Nanobody designs against the heptose kinase RfaP

The target is lipopolysaccharide core heptose(I) kinase RfaP from Anaerohalosphaera lusitana.

Target sequence: MLAEHDLNAPPVVAVGELKLGPFVLENFTFTEAVNHAPDLYEHVQAFAKSSSHLERRSFIEQLGETIGRMHATNISHGDLRPGNVLARKTDDRWQFFFLDNERTRKYMRIPRKLILKNLVQINMLHSDVLSSTDRMRFFKAYLRSNPKLVPERKLIARKSAQRTAERLNKKKHK

Starting nanobody, numbered sequentially rather than by an antibody scheme: QVQLQESGGGLVQAGGSLRLSCAASGNTVGEHNYGWYRQAPGKEREFVAAIFASGSTLYADSVKGRFTISRDNAKNTVYLQMNSLKPEDTAVYYCASIDIEYWGQGTQVTVSS

Here is the predicted structure of the unmutated complex.
Amino acid sequence: MLAEHDLNAPPVVAVGELKLGPFVLENFTFTEAVNHAPDLYEHVQAFAKSSSHLERRSFIEQLGETIGRMHATNISHGDLRPGNVLARKTDDRWQFFFLDNERTRKYMRIPRKLILKNLVQINMLHSDVLSSTDRMRFFKAYLRSNPKLVPERKLIARKSAQRTAERLNKKKHK
Amino acid sequence: QVQLQESGGGLVQAGGSLRLSCAASGNTVGEHNYGWYRQAPGKEREFVAAIFASGSTLYADSVKGRFTISRDNAKNTVYLQMNSLKPEDTAVYYCASIDIEYWGQGTQVTVSS
Repeated sequence: MLAEHDLNAPPVVAVGELKLGPFVLENFTFTEAVNHAPDLYEHVQAFAKSSSHLERRSFIEQLGETIGRMHATNISHGDLRPGNVLARKTDDRWQFFFLDNERTRKYMRIPRKLILKNLVQINMLHSDVLSSTDRMRFFKAYLRSNPKLVPERKLIARKSAQRTAERLNKKKHK
Repeated sequence: QVQLQESGGGLVQAGGSLRLSCAASGNTVGEHNYGWYRQAPGKEREFVAAIFASGSTLYADSVKGRFTISRDNAKNTVYLQMNSLKPEDTAVYYCASIDIEYWGQGTQVTVSS
């Protein structure tokens, strides 16, 4: 499904069927391909320790473009949280691999509620790791690849930011 | 700095055709994402079609099979070929450079029944 819509990611559905936790011990060749790609939590933590602002910016923008292209082709990921997205750099470009695709669906027209859900899910990172500037860069890149939403950009940005902040705040108080 | 000028709008009968042009200055059409949007009276602006720097295209469901977006890099121009026009296609059509959020002034398309 994802590979047929001119996305820059490789055939993610085949890779996404192998979850890192439960299947690490079962297939060396297939597990090796997946095990060489850290998830988004690991990448963002590494960027917090690194001084490479250019690489961090490039990563965030390419992630935004990739998710934007997914939604532009009316595909909603069933559970688009940072732990379900792997990434590696090849030839100065980031490749993204989407795990847990059993509930990933292609729609005739993706509902706005599911777009907002995915945007909030991918933004569930603490603000001391990901700045408001980083989140803005993500969303601008997202819109570049999902031009259908440009007329609604202010509404979607406001709702996404509010929901993300509410969820992050609830986690702090627990 | 980026300027976009639409042209080619007008009055046409249902079933007819028009070709819109968007002449760009201040950036290179082939290196950026461009789109056409439209706004009917009393309605919000809506997406029509996009052409990406890669050459890939994307269409709104309401225009698929009838409209074709293209570009001519030598003329630095983006086109929208509109065939099988319907009265519901009546709107002001805007060209946009999506990457940098520049908009043209718009061109009126009126489709009579």

All structures here are computed, and every verdict on binding is a prediction drawn from their interfaces, not a measurement.

Round 1. With aspartate in place of Ser56 in CDR2, the nanobody is predicted to bind about as well as the starting design. Neither side chain keeps a steady contact with the target, so the added negative charge appears to have no partner. The starting design remains the template, the best design so far and the one each new mutation is made on.

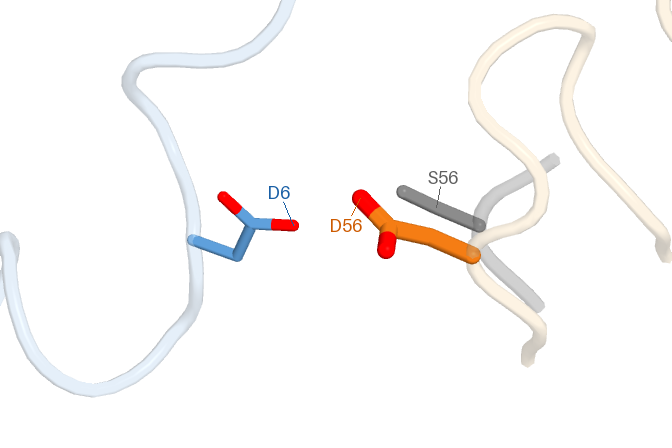
Aspartate in place of Ser56, shown with target Asp6; in the close-ups the old side chain is gray, the new one orange and the target's residues blue. Each close-up shows one of several predicted models, with close polar atoms joined by dashes; the text goes by what most predictions agree on, which may be fewer bonds.

Round 2. Tyrosine in place of Phe52, also in CDR2, gives a design that is predicted to bind better. The phenylalanine lies against Ser145 and Pro147 in a helical part of the target. Tyrosine stays against Ser145, forms a hydrogen bond to its backbone and reaches target Arg69, though the Pro147 contact drops away. The likely benefit is the hydroxyl, which gives an aromatic ring a polar anchor. Tyr52 joins the template.

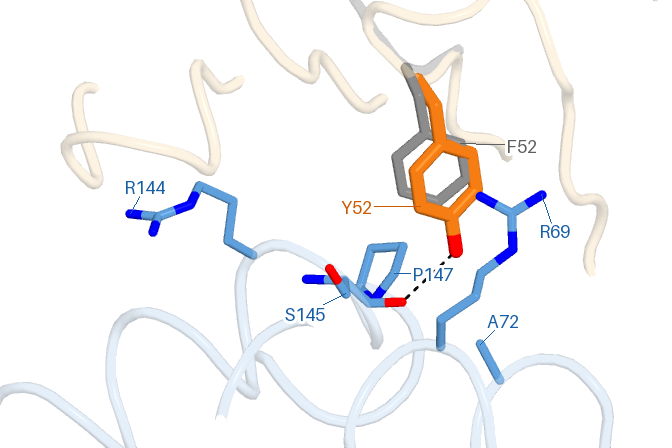
Tyrosine in place of Phe52, with target Arg69, Arg144, Ser145 and Pro147.

Round 3. Asparagine goes in place of Asp99 in CDR3, and the variant is predicted to bind far worse. In the template, the aspartate rests against target Arg144 and forms a salt bridge with it. The variant cannot be placed on the target with confidence, so it offers no contacts to compare. Asparagine has nearly the same shape but no charge, which suggests that a negative charge near Arg144 matters. Asp99 stays.

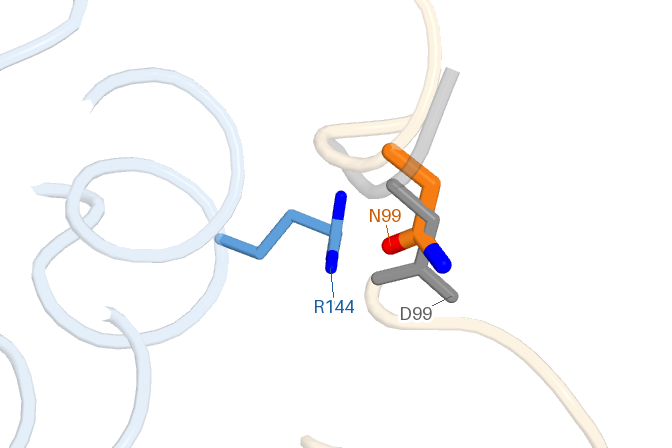
Asparagine in place of Asp99, with target Arg144.

Round 4. A design with aspartate in place of His32, in CDR1, is predicted to bind far worse. Neither residue touches the target steadily, but the contacts nearby shift. The hydrogen bond from binder Asn33 to the backbone of target Arg144 gives way to simple contact, and binder Tyr52 bonds to that backbone instead. Tyr52 also leaves target Arg69, while binder Ala50 leaves target Pro147. The effect seems indirect, and these shifts do not clearly account for its size. The template keeps His32.

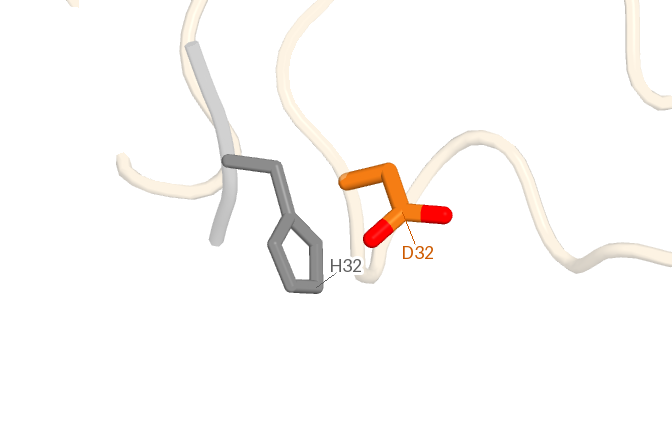
Aspartate in place of His32, with no target residue close enough to be drawn.

Round 5. With glycine in place of Asp99, the nanobody is predicted to bind far worse. As with asparagine, no dependable arrangement of the complex emerges. Glycine removes the side chain that pairs with target Arg144 and may also loosen CDR3. The feature shared with round 3 is the loss of an acid near that arginine, making this the simpler explanation. The mutation is dropped.

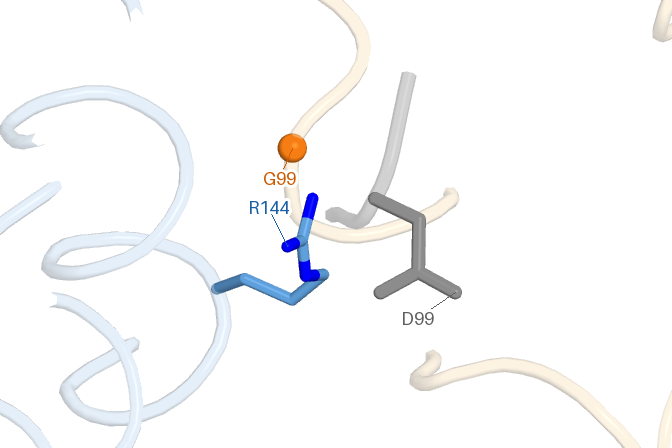
Glycine in place of Asp99, laid onto the template's pose, with target Arg144.

Round 6. Arginine in place of Ile100, in CDR3, leaves predicted binding about the same. Neither the isoleucine nor the arginine engages the target consistently. Tolerance of such a large change, from hydrophobic to positively charged, suggests that this position contributes little to the interface. The template is unchanged.

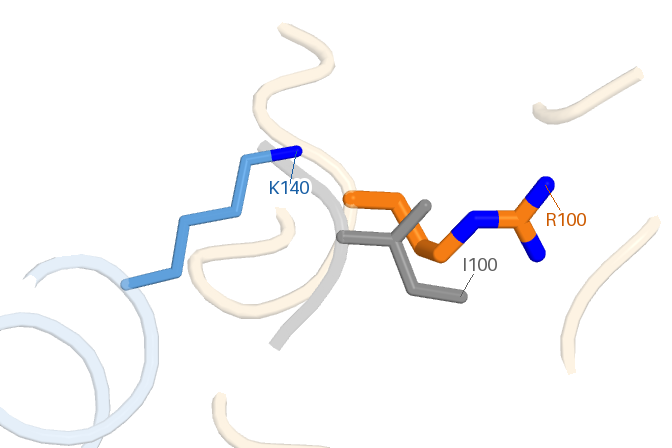
Arginine in place of Ile100, with target Lys140.

Round 7. The variant with threonine in place of Asn33, in CDR1, is predicted to bind better. Both residues form a hydrogen bond to the backbone of target Arg144, so the visible differences lie elsewhere: binder Tyr52 now meets target Pro147, and binder Ile98 loses contact with Arg144. The compact, branched threonine may preserve the bond while letting the neighbouring ring settle against the proline, although the contacts cannot establish this. Thr33 is carried forward.

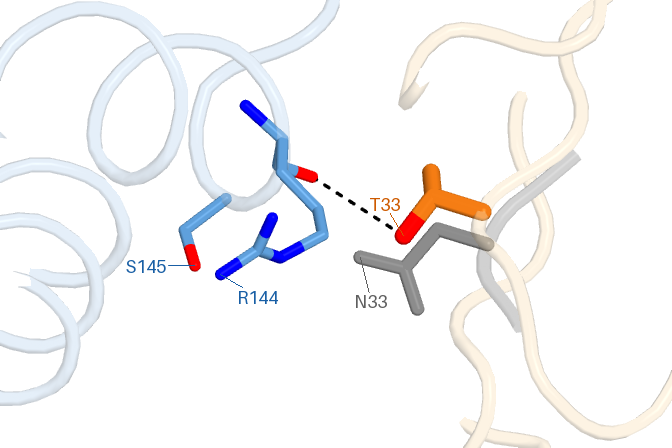
Threonine in place of Asn33, with target Arg144 and Ser145.

Round 8. Phenylalanine returns in place of Tyr52, and the design is predicted to bind worse. The ring still lies against target Ser145 and Pro147, but the hydrogen bond to the Ser145 backbone and the contact with target Arg69 both disappear. Since the two side chains differ only by a hydroxyl, this supports the reading of round 2, now with threonine at binder position 33. Tyr52 is retained.

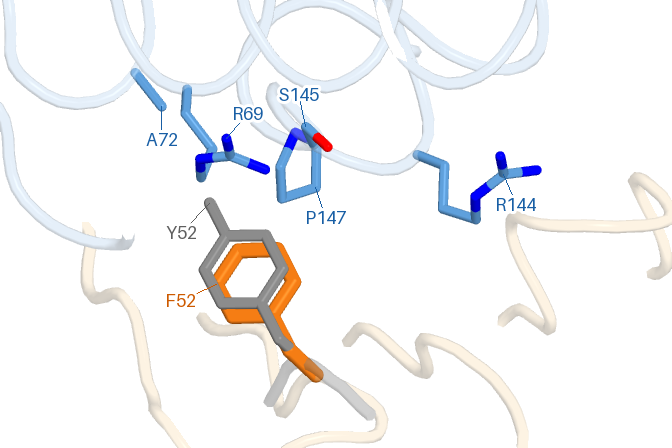
Phenylalanine in place of Tyr52, with target Arg69, Arg144, Ser145 and Pro147.

Round 9. This round combines tyrosine in place of Ala50 and glutamate in place of Ser56, both in CDR2, with tryptophan in place of Asp99 in CDR3. The result is predicted to bind far worse. In the template, Ala50 sits against target Pro147, Ser56 grazes target Arg69, and Asp99 lies against target Arg144. The variant has no reliable placement. A large ring at position 50 could crowd the proline, and tryptophan removes the acid at 99 while adding bulk, but the blame cannot be assigned to any one mutation. None is kept.

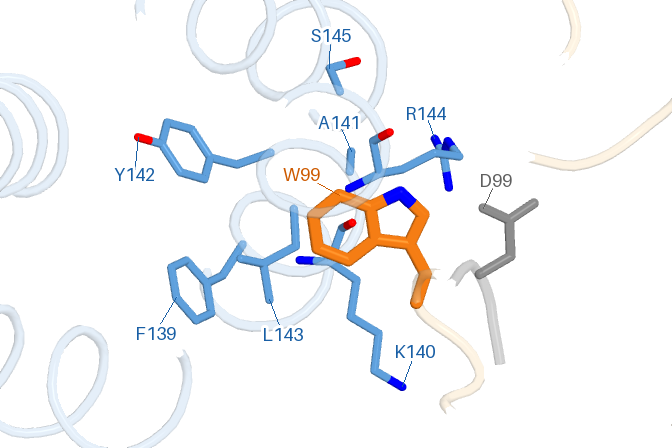
Tryptophan in place of Asp99, laid onto the template's pose, with target residues Phe139 through Ser145.

Round 10. Predicted binding is essentially unchanged with glutamate in place of Asp99. The longer acid only brushes target Arg144, where aspartate makes fuller contact. Binder Thr33 gains contact with target Arg144 and Pro147, while binder Ile98 exchanges Pro147 for target Leu143. Set beside asparagine and glycine, this suggests that having a negative charge in the area matters more than its exact fit against the arginine. The template keeps Asp99.

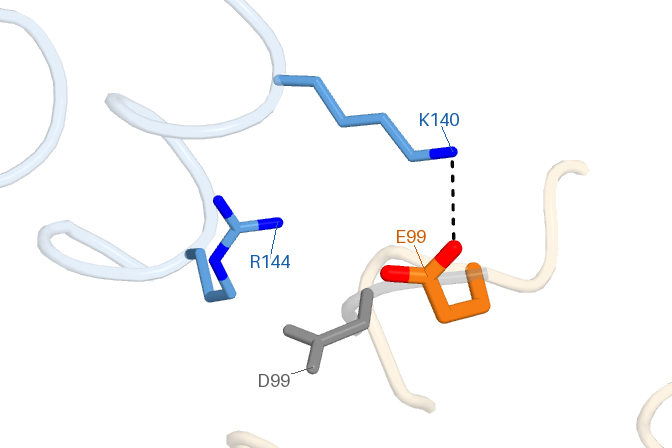
Glutamate in place of Asp99, with target Lys140 and Arg144.

Round 11. Aspartate in place of His32 in CDR1, lysine in place of Thr57 in CDR2 and glycine in place of Asp99 in CDR3 come together in a design that is predicted to bind better. Asp32 lightly touches target Arg144, which the histidine did not, and Gly99 keeps only a slight contact with it. Position 57 has no steady partner before or after. Binder Thr33 and Ile98 both close against Arg144, with Ile98 leaving target Pro147.

Asp32 and Gly99 were each predicted to be very harmful alone, in rounds 4 and 5. One reading is that the region around Arg144 suits a single acid, supplied by either CDR1 or CDR3, whereas those rounds provided both or neither. However, Lys57 is never tested alone and the template has since gained Thr33, so no individual mutation can take the credit. All three enter the template.

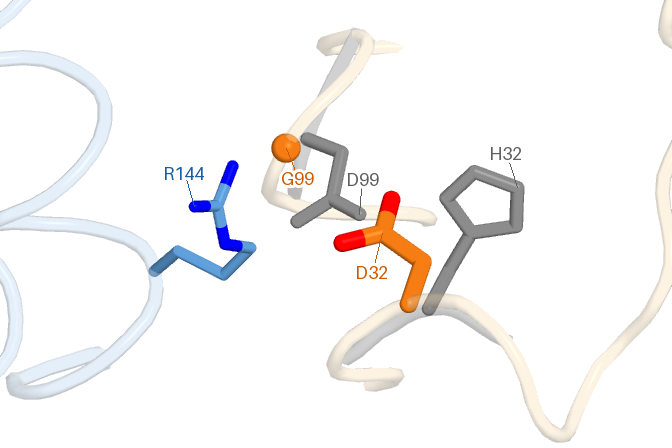
Glycine in place of Asp99 and aspartate in place of His32, with target Arg144.

Round 12. Serine in place of Tyr59, in CDR2, makes no real difference to predicted binding. Neither residue has a lasting contact with the target, and the only other change is that binder Ile98 picks up target Leu143. The aromatic ring here appears dispensable to the interface, but removing it brings no advantage, so Tyr59 stays.

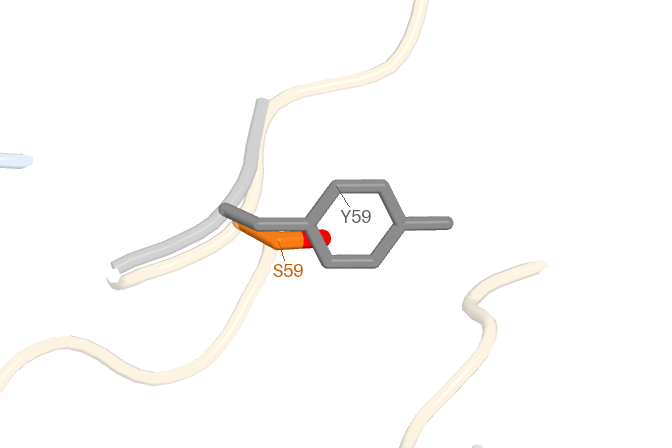
Serine in place of Tyr59, with no target residue close enough to be drawn.

Round 13. With glutamate in place of Asp32 in CDR1, threonine in place of Tyr52 in CDR2 and aspartate in place of Glu101 in CDR3, the nanobody is predicted to bind worse. Glu32 makes fuller contact with target Arg144, and Asp101 turns a faint contact with target Arg153 into a salt bridge. Thr52, however, only skims Arg144, giving up the tyrosine's hydrogen bond to target Ser145 and its contacts with Ser145 and Pro147. Binder Leu58 also leaves target Lys148, and binder Ile98 shifts from Arg144 to target Leu143 and Pro147. Given rounds 2 and 8, losing the tyrosine is the most plausible cause, though this round does not isolate it. The template stands.

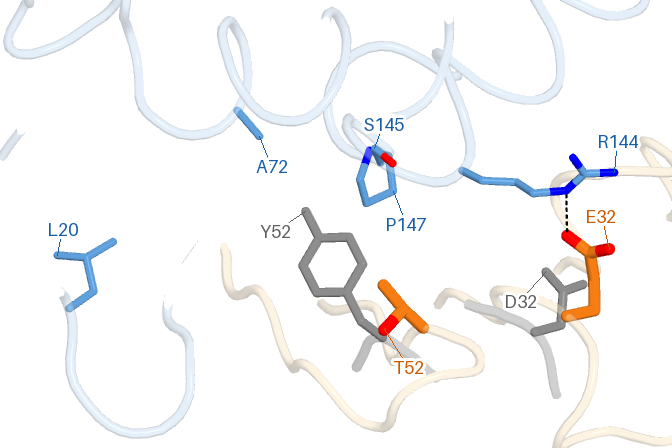
Threonine in place of Tyr52 and glutamate in place of Asp32, with target Arg144, Ser145 and Pro147.

Round 14. Tyrosine in place of Ile98, in CDR3, yields a variant that is predicted to bind far worse. The isoleucine touches both Arg144 and Val150 of the target. Tyrosine keeps Arg144 but loses Val150, reaching instead to target Lys140 and forming a hydrogen bond to its backbone. Binder Asp32 also gains a salt bridge with Arg144. These new polar contacts apparently cannot make up for the fit of a branched hydrophobic side chain between the valine and the arginine. Ile98 is kept.

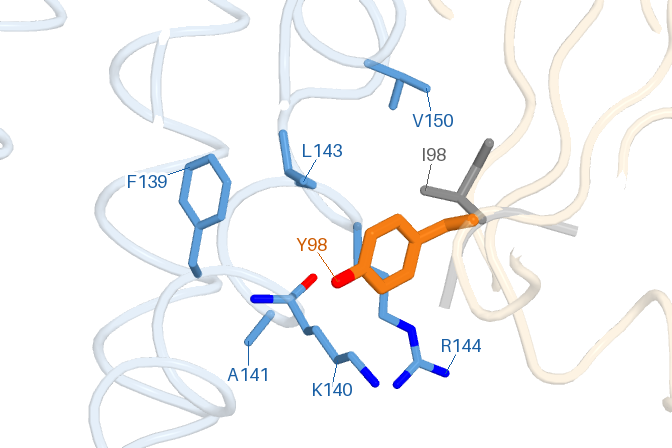
Tyrosine in place of Ile98, with target Lys140, Leu143, Arg144 and Val150.

Round 15. On its own, aspartate in place of Glu101 in CDR3 is predicted to bind about as well as the template. The shorter acid forms a salt bridge with target Arg153, which glutamate only grazes, and binder Ile98 gains contact with target Leu143. The bridge may add little because such pairs compete with water when exposed. This neutral result also points to position 52 or 32 as the source of the loss in round 13. Glu101 remains.

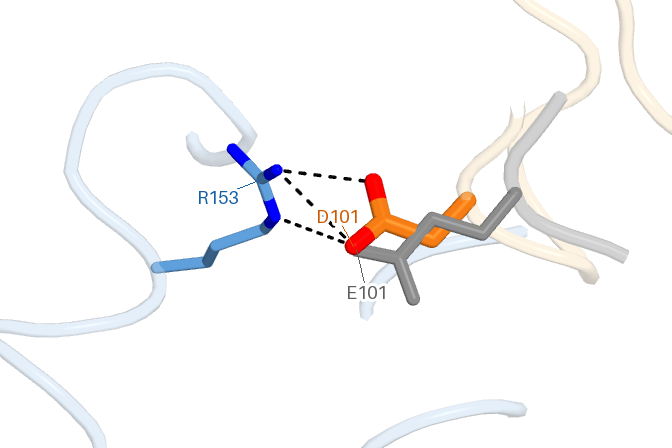
Aspartate in place of Glu101, with target Arg153.

The best design overall is the template from round 11, which differs from the start by Asp32, Thr33, Tyr52, Lys57 and Gly99. It is predicted to bind far better than the starting nanobody, and its interface is modelled with confidence.

Final sequence: QVQLQESGGGLVQAGGSLRLSCAASGNTVGEDTYGWYRQAPGKEREFVAAIYASGSKLYADSVKGRFTISRDNAKNTVYLQMNSLKPEDTAVYYCASIGIEYWGQGTQVTVSS

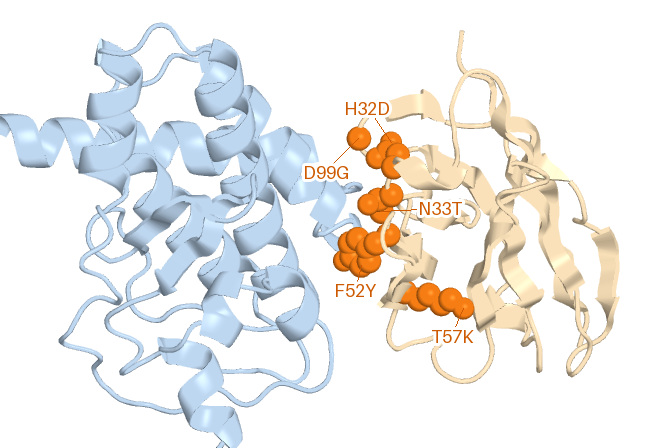
The whole final complex, with the target in pale blue, the binder in pale orange and the side chains that differ from the start as orange spheres.

The predictions favor a binder that covers the mostly helical target stretch from Arg144 to Pro151, combining hydrophobic contact with hydrogen bonds to the backbone. On the binder, they favor threonine at 33, bonded to the Arg144 backbone, and tyrosine at 52, bonded to the Ser145 backbone with its ring against Pro147. Isoleucine suits position 98, where it spans Arg144 and Val150.

The framework also carries part of the interface. Binder Tyr37 bonds to the backbone of target Pro147 and meets Val150 and Pro151, while binder Trp103 lies against Val150. Binder Phe47 and the CDR2 residue Leu58 cover Pro147 and Lys148, and the small Ala50 sits against Pro147. None of these is mutated alone, so the case for keeping them rests on their modelled contacts.

The predictions also appear to favor a single acid near target Arg144, either at binder position 99 or at 32 in the company of Gly99 and Lys57. They argue against removing that acid without a replacement, taking the hydroxyl or ring from position 52, or putting tyrosine at 98. The single mutations tried at 56, 59, 100 and 101 change little, and a new salt bridge or hydrogen bond is not in itself a sign of better predicted binding.